# Mutating a minibinder against a bacterial cyclic nucleotide-binding protein

The target was a bacterial cyclic nucleotide-binding protein.

Target sequence: MDDRRIELLQRTPIFGAIQAPTLEVLLRGTVNVEVAGGALFFREGEAANAMFVLESGRVSVVKRRGGVDHHLRVLSAGDCFGEMALIDMSPRSASVIALEDCSAIRLTNADLYRVYQSDLEQFALIQMNLARELSRRLRIANERLFGIEVEPESRGDPASSFTDI

Starting binder sequence: GLERKVDLLIEILEEMKRQSEEKGDGGVMTAMFINKVRESKYDPQKIELLVETIKEIIEKNRDSGPKRAIELLEKLLA

Folding the sequences together gives this model.
């Protein structure tokens, strides 16, 4: 087992504090995915059953609206993306494009099932970590939405400051 | 059709759950999948994703999985 991949996973929010033997079980059946610069890991609207942990390179999260691509954020080694697929299997909400040659670990619910069968307590910790990370991202998204709705109002018109989200 | 796929998926998952309960795991993750199938029973896209997910789980555990679940999966995919 590659100790480097275990250390990478342990630095992520989802797999932080997960024991090395559990991460070895997780990684036993996984594959490394390589995506060339300019190519897509996945496209907005595609069916989704996997998340990714970026080992090297950088990616852009892109959402297309009105015929225009909006680059929402850049992710680098150690970042995770596509994790919502492990929760509810919703179609990809954005595209993820490699900005340079990338290497990533691809994880599916089958990989998590192997962990579940091996160590129920560690599986529960992974689920708690995932919930905590999603809560954090929700808070950040709400703060950004609130800033947009509040920031544009000039002085003298406070009623516009209290629009629904 | 879709109702047949839903029924077979639940039957597969019940076999997997039975095996998990025999090992003392309580069948929690398989129970979660059963609930997802029931919640998605009118959504063909989500049912196909669940078929793919369960197929992957069974194939990665083929030697240790319940034989009846494997047979039912083959029936589902036929």

All structures and binding effects described here were computed, not measured.

## Trial 1: Position 33

Phenylalanine 33, in the binder's second helix, lay against target Asn109 and was mutated to arginine. When introduced, the mutation severely impaired predicted binding and was dropped. No reliable complex emerged, perhaps because a charged side chain was costly to bury where a nonpolar ring had been.

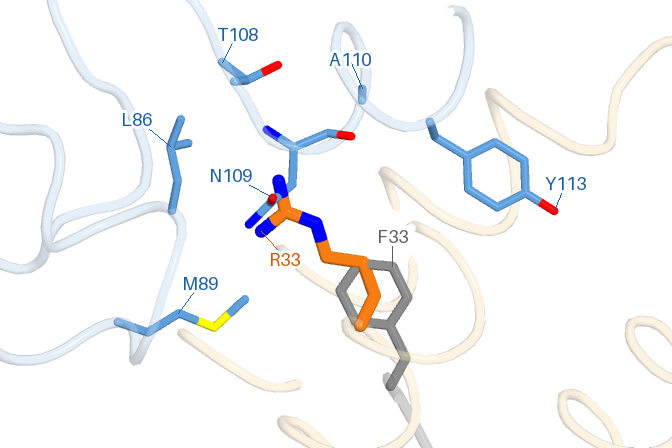
Phenylalanine 33 (gray) to arginine (orange), overlaid on the parent's pose, with target residues including Met89, Asn109 and Tyr113 in blue. These views use one predicted model apiece and draw its polar contacts as dashes; the text goes by what most predictions agree on, which may be fewer bonds.

## Trial 2: Positions 16, 20 and 25

Methionine 16 to phenylalanine and serine 20 to leucine, in the first helix, accompanied aspartate 25 to methionine in the following loop. Between them, the old residues grazed target Tyr113, Tyr116, Gln117 and Leu120. With these mutations, predicted binding weakened, and the parent was kept. The variant could not be placed confidently, so its contacts offered no explanation.

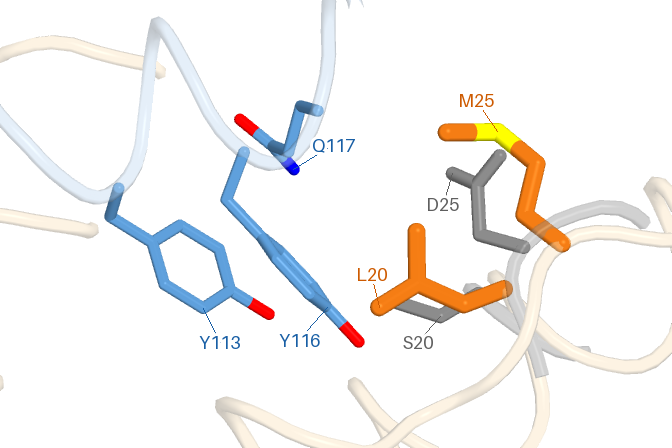
Aspartate 25 to methionine and serine 20 to leucine, with target Tyr113, Tyr116 and Gln117.

## Trial 3: Positions 25, 49 and 50

Aspartate 25 to glutamate was combined with leucine 49 to lysine and leucine 50 to methionine. Asp25 skirted target Tyr116, Gln117 and Leu120, while both leucines, in the third helix, met target Met89, and Leu49 also met Ala47. The prediction was unfavorable, and the set was discarded. The binding mode was uncertain. Lysine may have suited the nonpolar patch poorly, but its effect was not isolated.

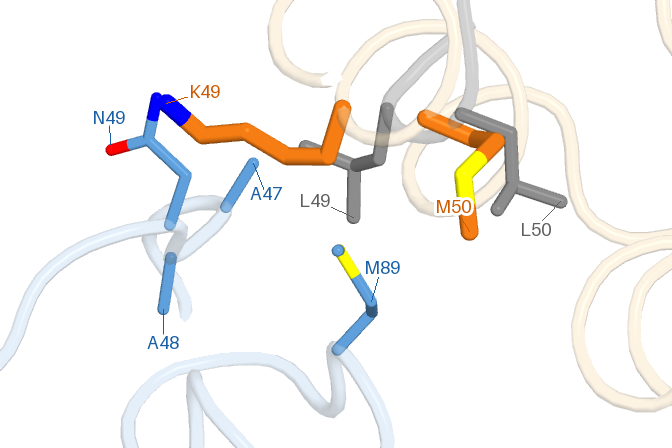
Leucine 49 to lysine and leucine 50 to methionine, with target Ala47, Ala48, Asn49 and Met89.

## Trial 4: Position 16

Methionine 16, which brushed target Tyr113, was mutated to leucine. Following this change, predicted binding was essentially unaltered, and methionine stayed. Leucine made the same glancing contact, suggesting that either aliphatic side chain could serve.

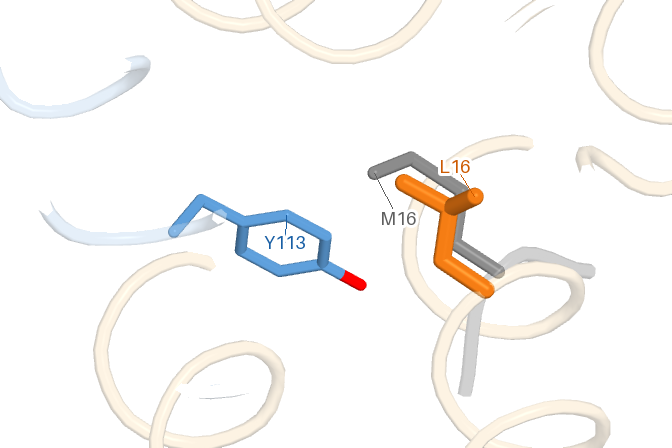
Methionine 16 to leucine, with target Tyr113.

## Trial 5: Position 36

Lysine 36, in the second helix, hydrogen-bonded to the backbone of target Ile87 and was mutated to glutamine. The variant was expected to bind on par with the parent and was not adopted. Glutamine preserved the bond, which apparently required a donor but no positive charge.

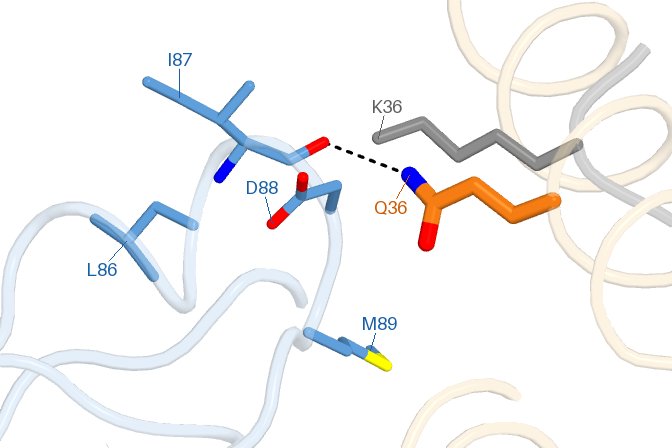
Lysine 36 to glutamine, with target Leu86, Ile87, Asp88 and Met89.

## Trial 6: Position 33

Phenylalanine 33, resting on target Asn109, was mutated to histidine. In this binder, the mutation greatly impaired modelled binding and was rejected. No dependable pose was found. Histidine's ring is smaller and more polar, so aromaticity alone seemed insufficient.

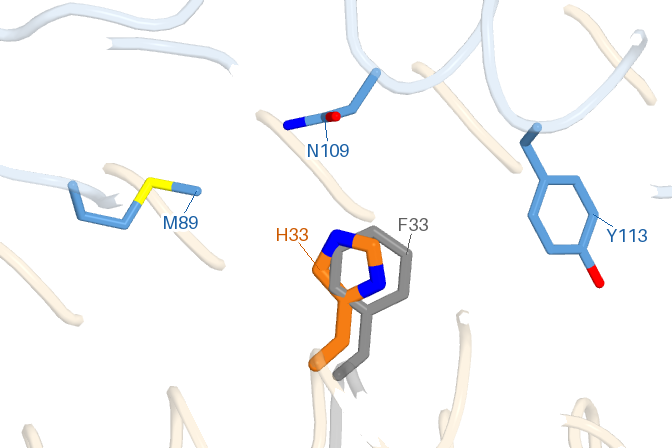
Phenylalanine 33 to histidine, with target Met89, Asn109 and Tyr113.

## Trial 7: Position 30

Threonine 30, near the start of the second helix, contacted target Tyr113 and was mutated to proline. With proline, predicted binding improved, and the variant became the parent. Pro30 lay against both Tyr113 and Tyr116, and binder Ser20 gained a hydrogen bond to Tyr116. Proline is often tolerated in a helix's first turn, and here it may have stiffened the backbone while offering its ring to the tyrosines.

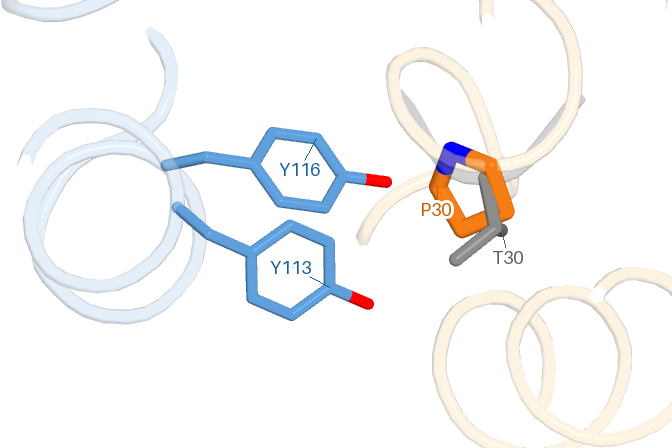
Threonine 30 to proline, with target Tyr113 and Tyr116.

## Trial 8: Position 57

Isoleucine 57, in the third helix, nestled against target Asn109, Ala110 and Tyr113 and was mutated to arginine. The computed effect on binding was strongly unfavorable, so isoleucine remained. The variant had no well-defined placement, probably because a long, charged side chain could not replace compact nonpolar packing.

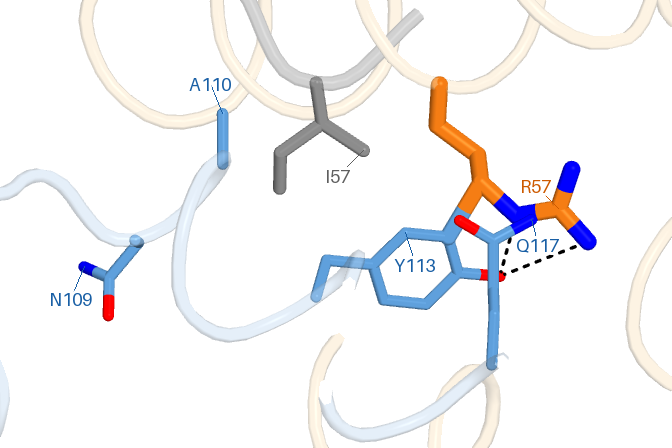
Isoleucine 57 to arginine, with target Asn109, Ala110, Tyr113 and Gln117.

## Trial 9: Position 65

Glycine 65, in the loop after the third helix, had no consistent target contact and was mutated to isoleucine. Following the mutation, predicted binding was enhanced, and Ile65 was carried forward. It just reached target Tyr113, while binder Ser64 gained a hydrogen bond to target Gln117 and binder Lys60 lost its salt bridge to target Asp111. With so light a direct contact, the benefit may have come partly from restricting a flexible loop.

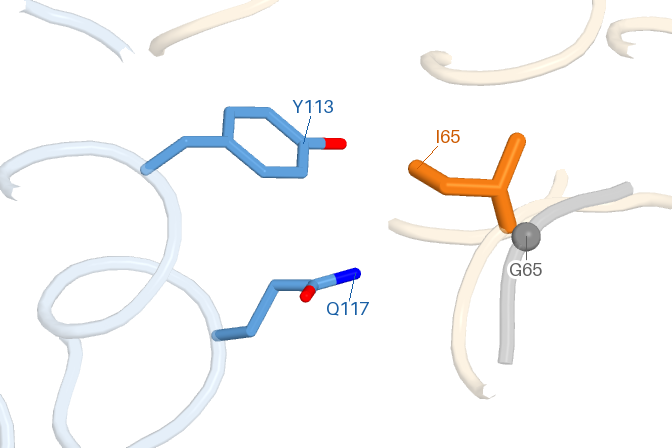
Glycine 65 to isoleucine, with target Tyr113 and Gln117.

## Trial 10: Positions 25, 50 and 56

This trial combined aspartate 25 to isoleucine, leucine 50 to alanine and glutamate 56 to aspartate. Asp25 now lay on target Tyr116 and Leu50 on Met89, while Glu56 contacted target Thr108 and Ala110, hydrogen-bonding to the former. The variant was predicted to bind more strongly than the parent and replaced it.

Ile25 covered target Tyr116 and Gln117, Ala50 still met Met89, and Asp56 only grazed its partners. Binder Ser20 gained a hydrogen bond to Gln117 as Ser64 lost one. The backbone bond to Tyr116 passed from binder Val28 to Gly26, and Val28 packed against that tyrosine instead. Better nonpolar coverage of Tyr116 was a plausible cause, though this trial could not apportion credit.

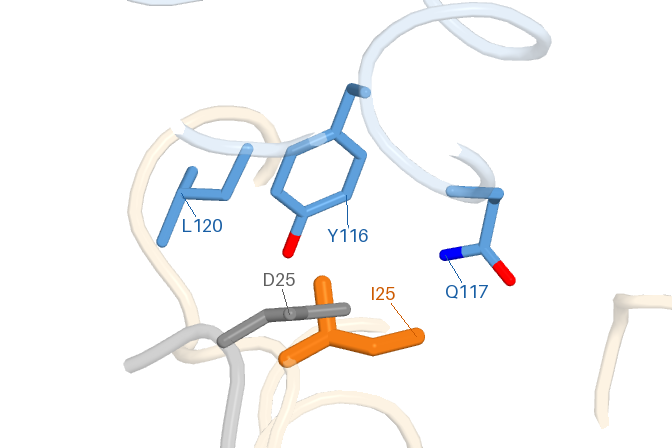
Aspartate 25 to isoleucine, with target Tyr116, Gln117 and Leu120.

## Trial 11: Position 61

Asparagine 61, in the third helix, hydrogen-bonded to the backbone of target Ala110 and touched Tyr113. Mutating it to phenylalanine impaired predicted binding, and the parent stood. The ring contacted target Ala110, Tyr113 and Arg114 but could not form the bond. Binder Ser20 also lost its bond to Gln117, and binder Lys60 left Ala110 and the like-charged target Arg106. Added packing apparently did not repay the lost hydrogen bonds.

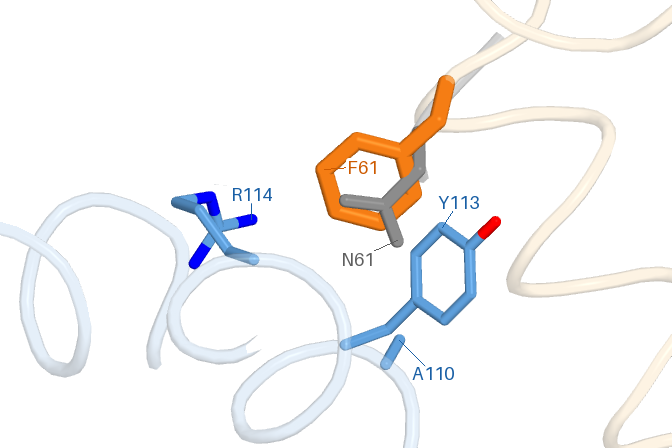
Asparagine 61 to phenylalanine, with target Ala110, Tyr113 and Arg114.

## Trial 12: Position 50

Alanine 50, beside target Met89, was returned to leucine. With leucine, predicted binding held steady, and alanine was retained. Leu50 also met Met89, although binder Met32 lost contact with target Phe123. The size difference seemed unimportant, making Ala50 an unlikely source of the gain in trial 10.

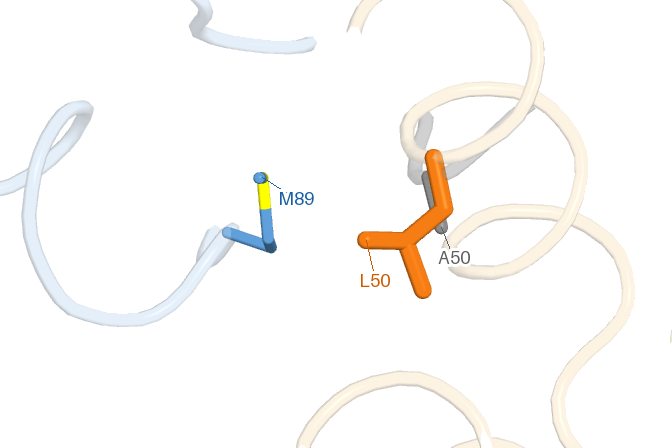
Alanine 50 to leucine, with target Met89.

## Trial 13: Position 49

Leucine 49, now against target Ala48 and Met89, was mutated to valine. The predicted effect was neutral, so leucine stayed. Valine touched target Ala47 and Met89, suggesting that a smaller nonpolar side chain covered this patch adequately.

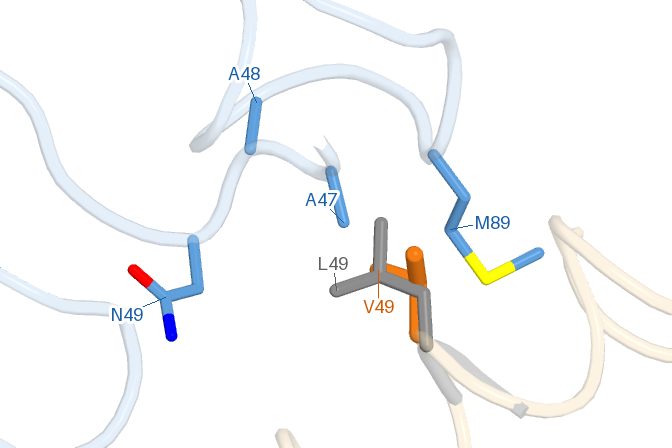
Leucine 49 to valine, with target Ala47, Ala48, Asn49 and Met89.

## Trial 14: Positions 28, 53 and 57

Valine 28 to leucine, in the second helix, joined threonine 53 to serine and isoleucine 57 to phenylalanine in the third. Val28 contacted target Tyr116 and Phe123, Thr53 brushed Asn109, and Ile57 met Asn109, Ala110 and Tyr113. Following these mutations, predicted binding was sharply reduced, and none was kept.

Leu28 traded valine's packing for a backbone hydrogen bond to Tyr116, Ser53 grazed target Asn49, and Phe57 kept isoleucine's partners. Binder Lys60 gained bonds to target Thr108 and Asp111, but binder Ser20, Met32 and Ala50 lost interactions with Gln117, Phe123 and Met89, respectively. Extra bulk at 28 or 57 may have shifted the binder.

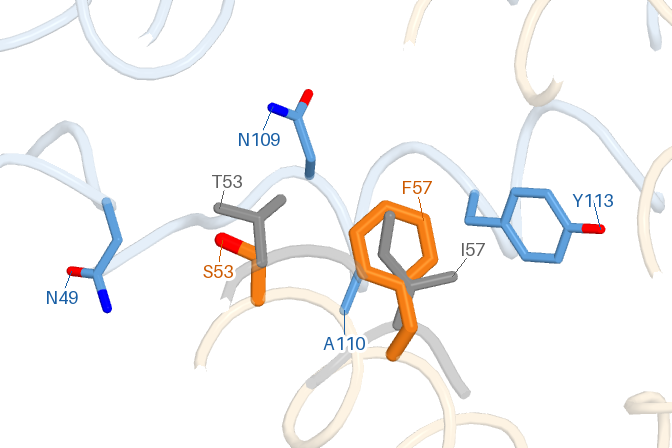
Isoleucine 57 to phenylalanine and threonine 53 to serine, with target Asn49, Asn109, Ala110 and Tyr113.

## Trial 15: Positions 16, 32 and 36

Methionine 16 to leucine was combined with methionine 32 to histidine and lysine 36 to glutamine. Met16 lay on target Tyr113, second-helix Met32 on Phe123, and Lys36 bonded to the Ile87 backbone. The variant was expected to bind far more weakly than the parent and was dropped. It yielded no trustworthy complex. Suspicion fell on placing polar histidine beside Phe123, since the other mutations had been neutral individually, albeit in an earlier parent.

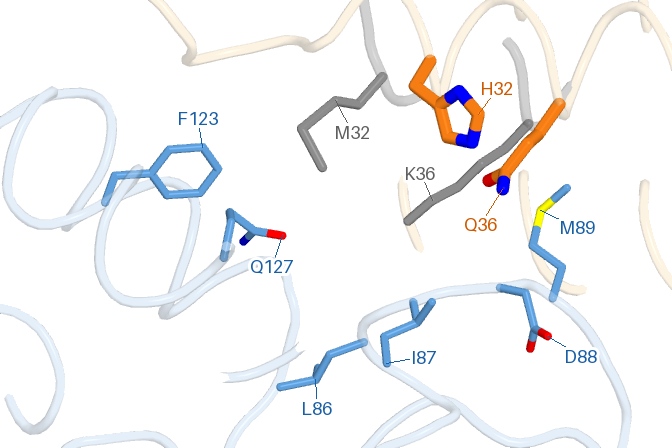
Lysine 36 to glutamine and methionine 32 to histidine, overlaid on the parent's pose, with target residues including Ile87, Phe123 and Gln127.

## Trial 16: Position 56

Aspartate 56, in the third helix, lightly touched target Thr108 and Ala110 and was returned to glutamate. When introduced, the mutation had no appreciable effect on predicted binding, and aspartate stayed. Glu56 regained both packing contacts and the Thr108 hydrogen bond, perhaps offset by the cost of ordering a longer side chain. Together with trial 12, this pointed to Ile25 as the likely main contributor in trial 10.

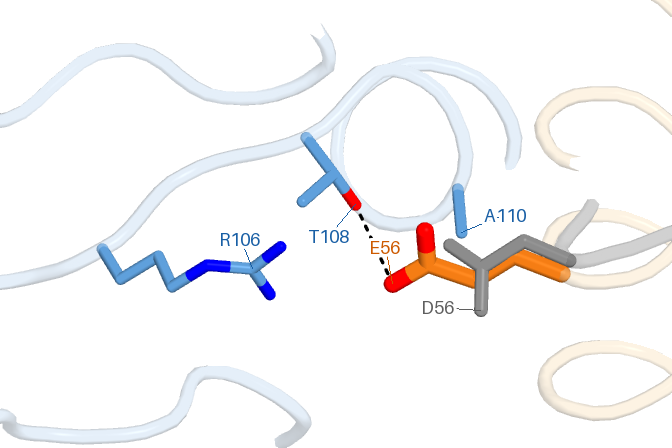
Aspartate 56 to glutamate, with target Arg106, Thr108 and Ala110.

## Trial 17: Position 33

Phenylalanine 33, still against target Asn109, was mutated to asparagine. With asparagine, predicted binding weakened drastically, and the parent was kept. No convincing pose remained. Like arginine and histidine, asparagine probably lacked the nonpolar surface needed here, whether for the interface or for the binder's own fold.

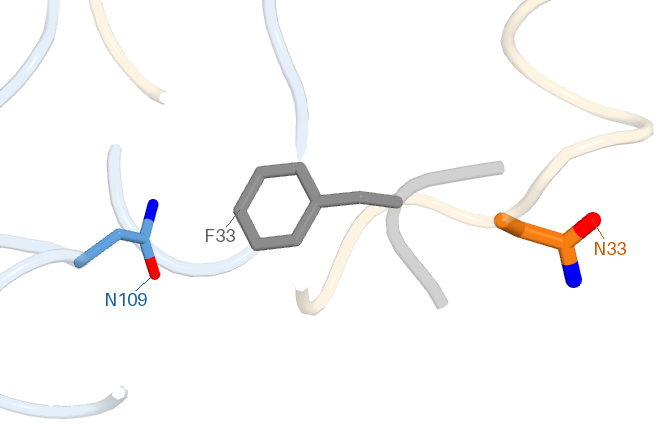
Phenylalanine 33 to asparagine, overlaid on the parent's pose, with target Asn109.

## Trial 18: Positions 25, 28 and 57

Isoleucine 25 to histidine accompanied valine 28 to methionine and isoleucine 57 to phenylalanine. Ile25 contacted target Tyr116 and Gln117, Val28 met Tyr116 and Phe123, and Ile57 met Asn109, Ala110 and Tyr113. The prediction was strongly unfavorable, and the set was rejected.

His25 retained only Gln117, Met28 touched Tyr116 and bonded to it through the backbone but left Phe123, and Phe57 kept the same neighbors. Binder Lys60 regained its salt bridge and Ser64 its hydrogen bond, yet Ser20, Met32 and Ala50 suffered the same losses as in trial 14. Both trials enlarged residues 28 and 57, suggesting crowding without showing which was responsible.

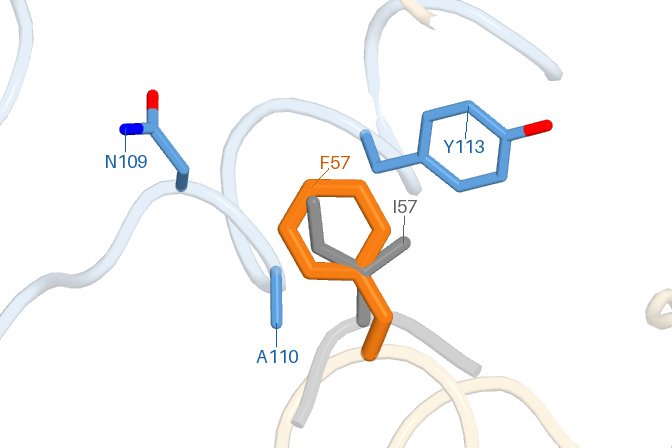
Isoleucine 57 to phenylalanine, with target Asn109, Ala110 and Tyr113.

## The resulting design

The best design came from trial 10 and was predicted to bind far better than the start, with a confidently modelled interface. It carried aspartate 25 to isoleucine, threonine 30 to proline, leucine 50 to alanine, glutamate 56 to aspartate and glycine 65 to isoleucine.

Final binder sequence: GLERKVDLLIEILEEMKRQSEEKGIGGVMPAMFINKVRESKYDPQKIELAVETIKDIIEKNRDSIPKRAIELLEKLLA

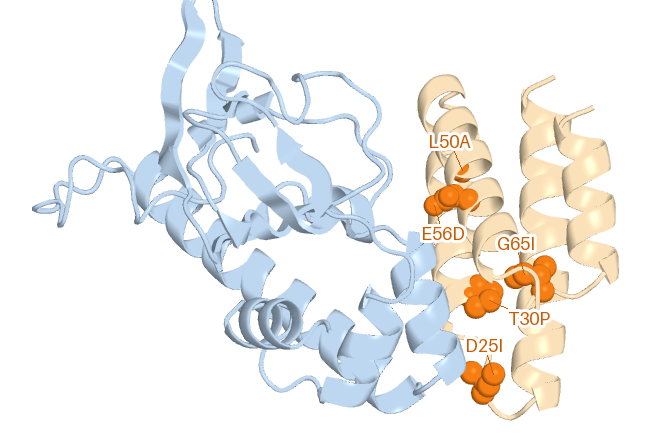
The final complex, with the target pale blue, the binder pale orange and side chains that differ from the start as orange spheres.

## What this target wants from a binder

The predictions favored nonpolar coverage of target Tyr113, Tyr116 and Phe123. Binder Met29, never varied, touched all three, supported by Met16, Val28 and Met32. Gains came around the tyrosines, with proline at 30, isoleucine at 65 and probably isoleucine at 25. Beside target Asn109, the preferred residues were a hydrophobic phenylalanine at 33 and a compact isoleucine at 57.

Hydrogen-bond donors suited the positions facing the target's backbone: asparagine at 61, and lysine or glutamine at 36. Near target Met89, leucine or valine served at 49 and alanine or leucine at 50, while position 56 accepted either acidic residue.

The predictions argued against polar or charged residues at 33, arginine at 57 and phenylalanine at 61. Less certainly, because the evidence came from combined mutations, they also disfavored histidine at 32, lysine at 49 and added bulk at 28 and 57.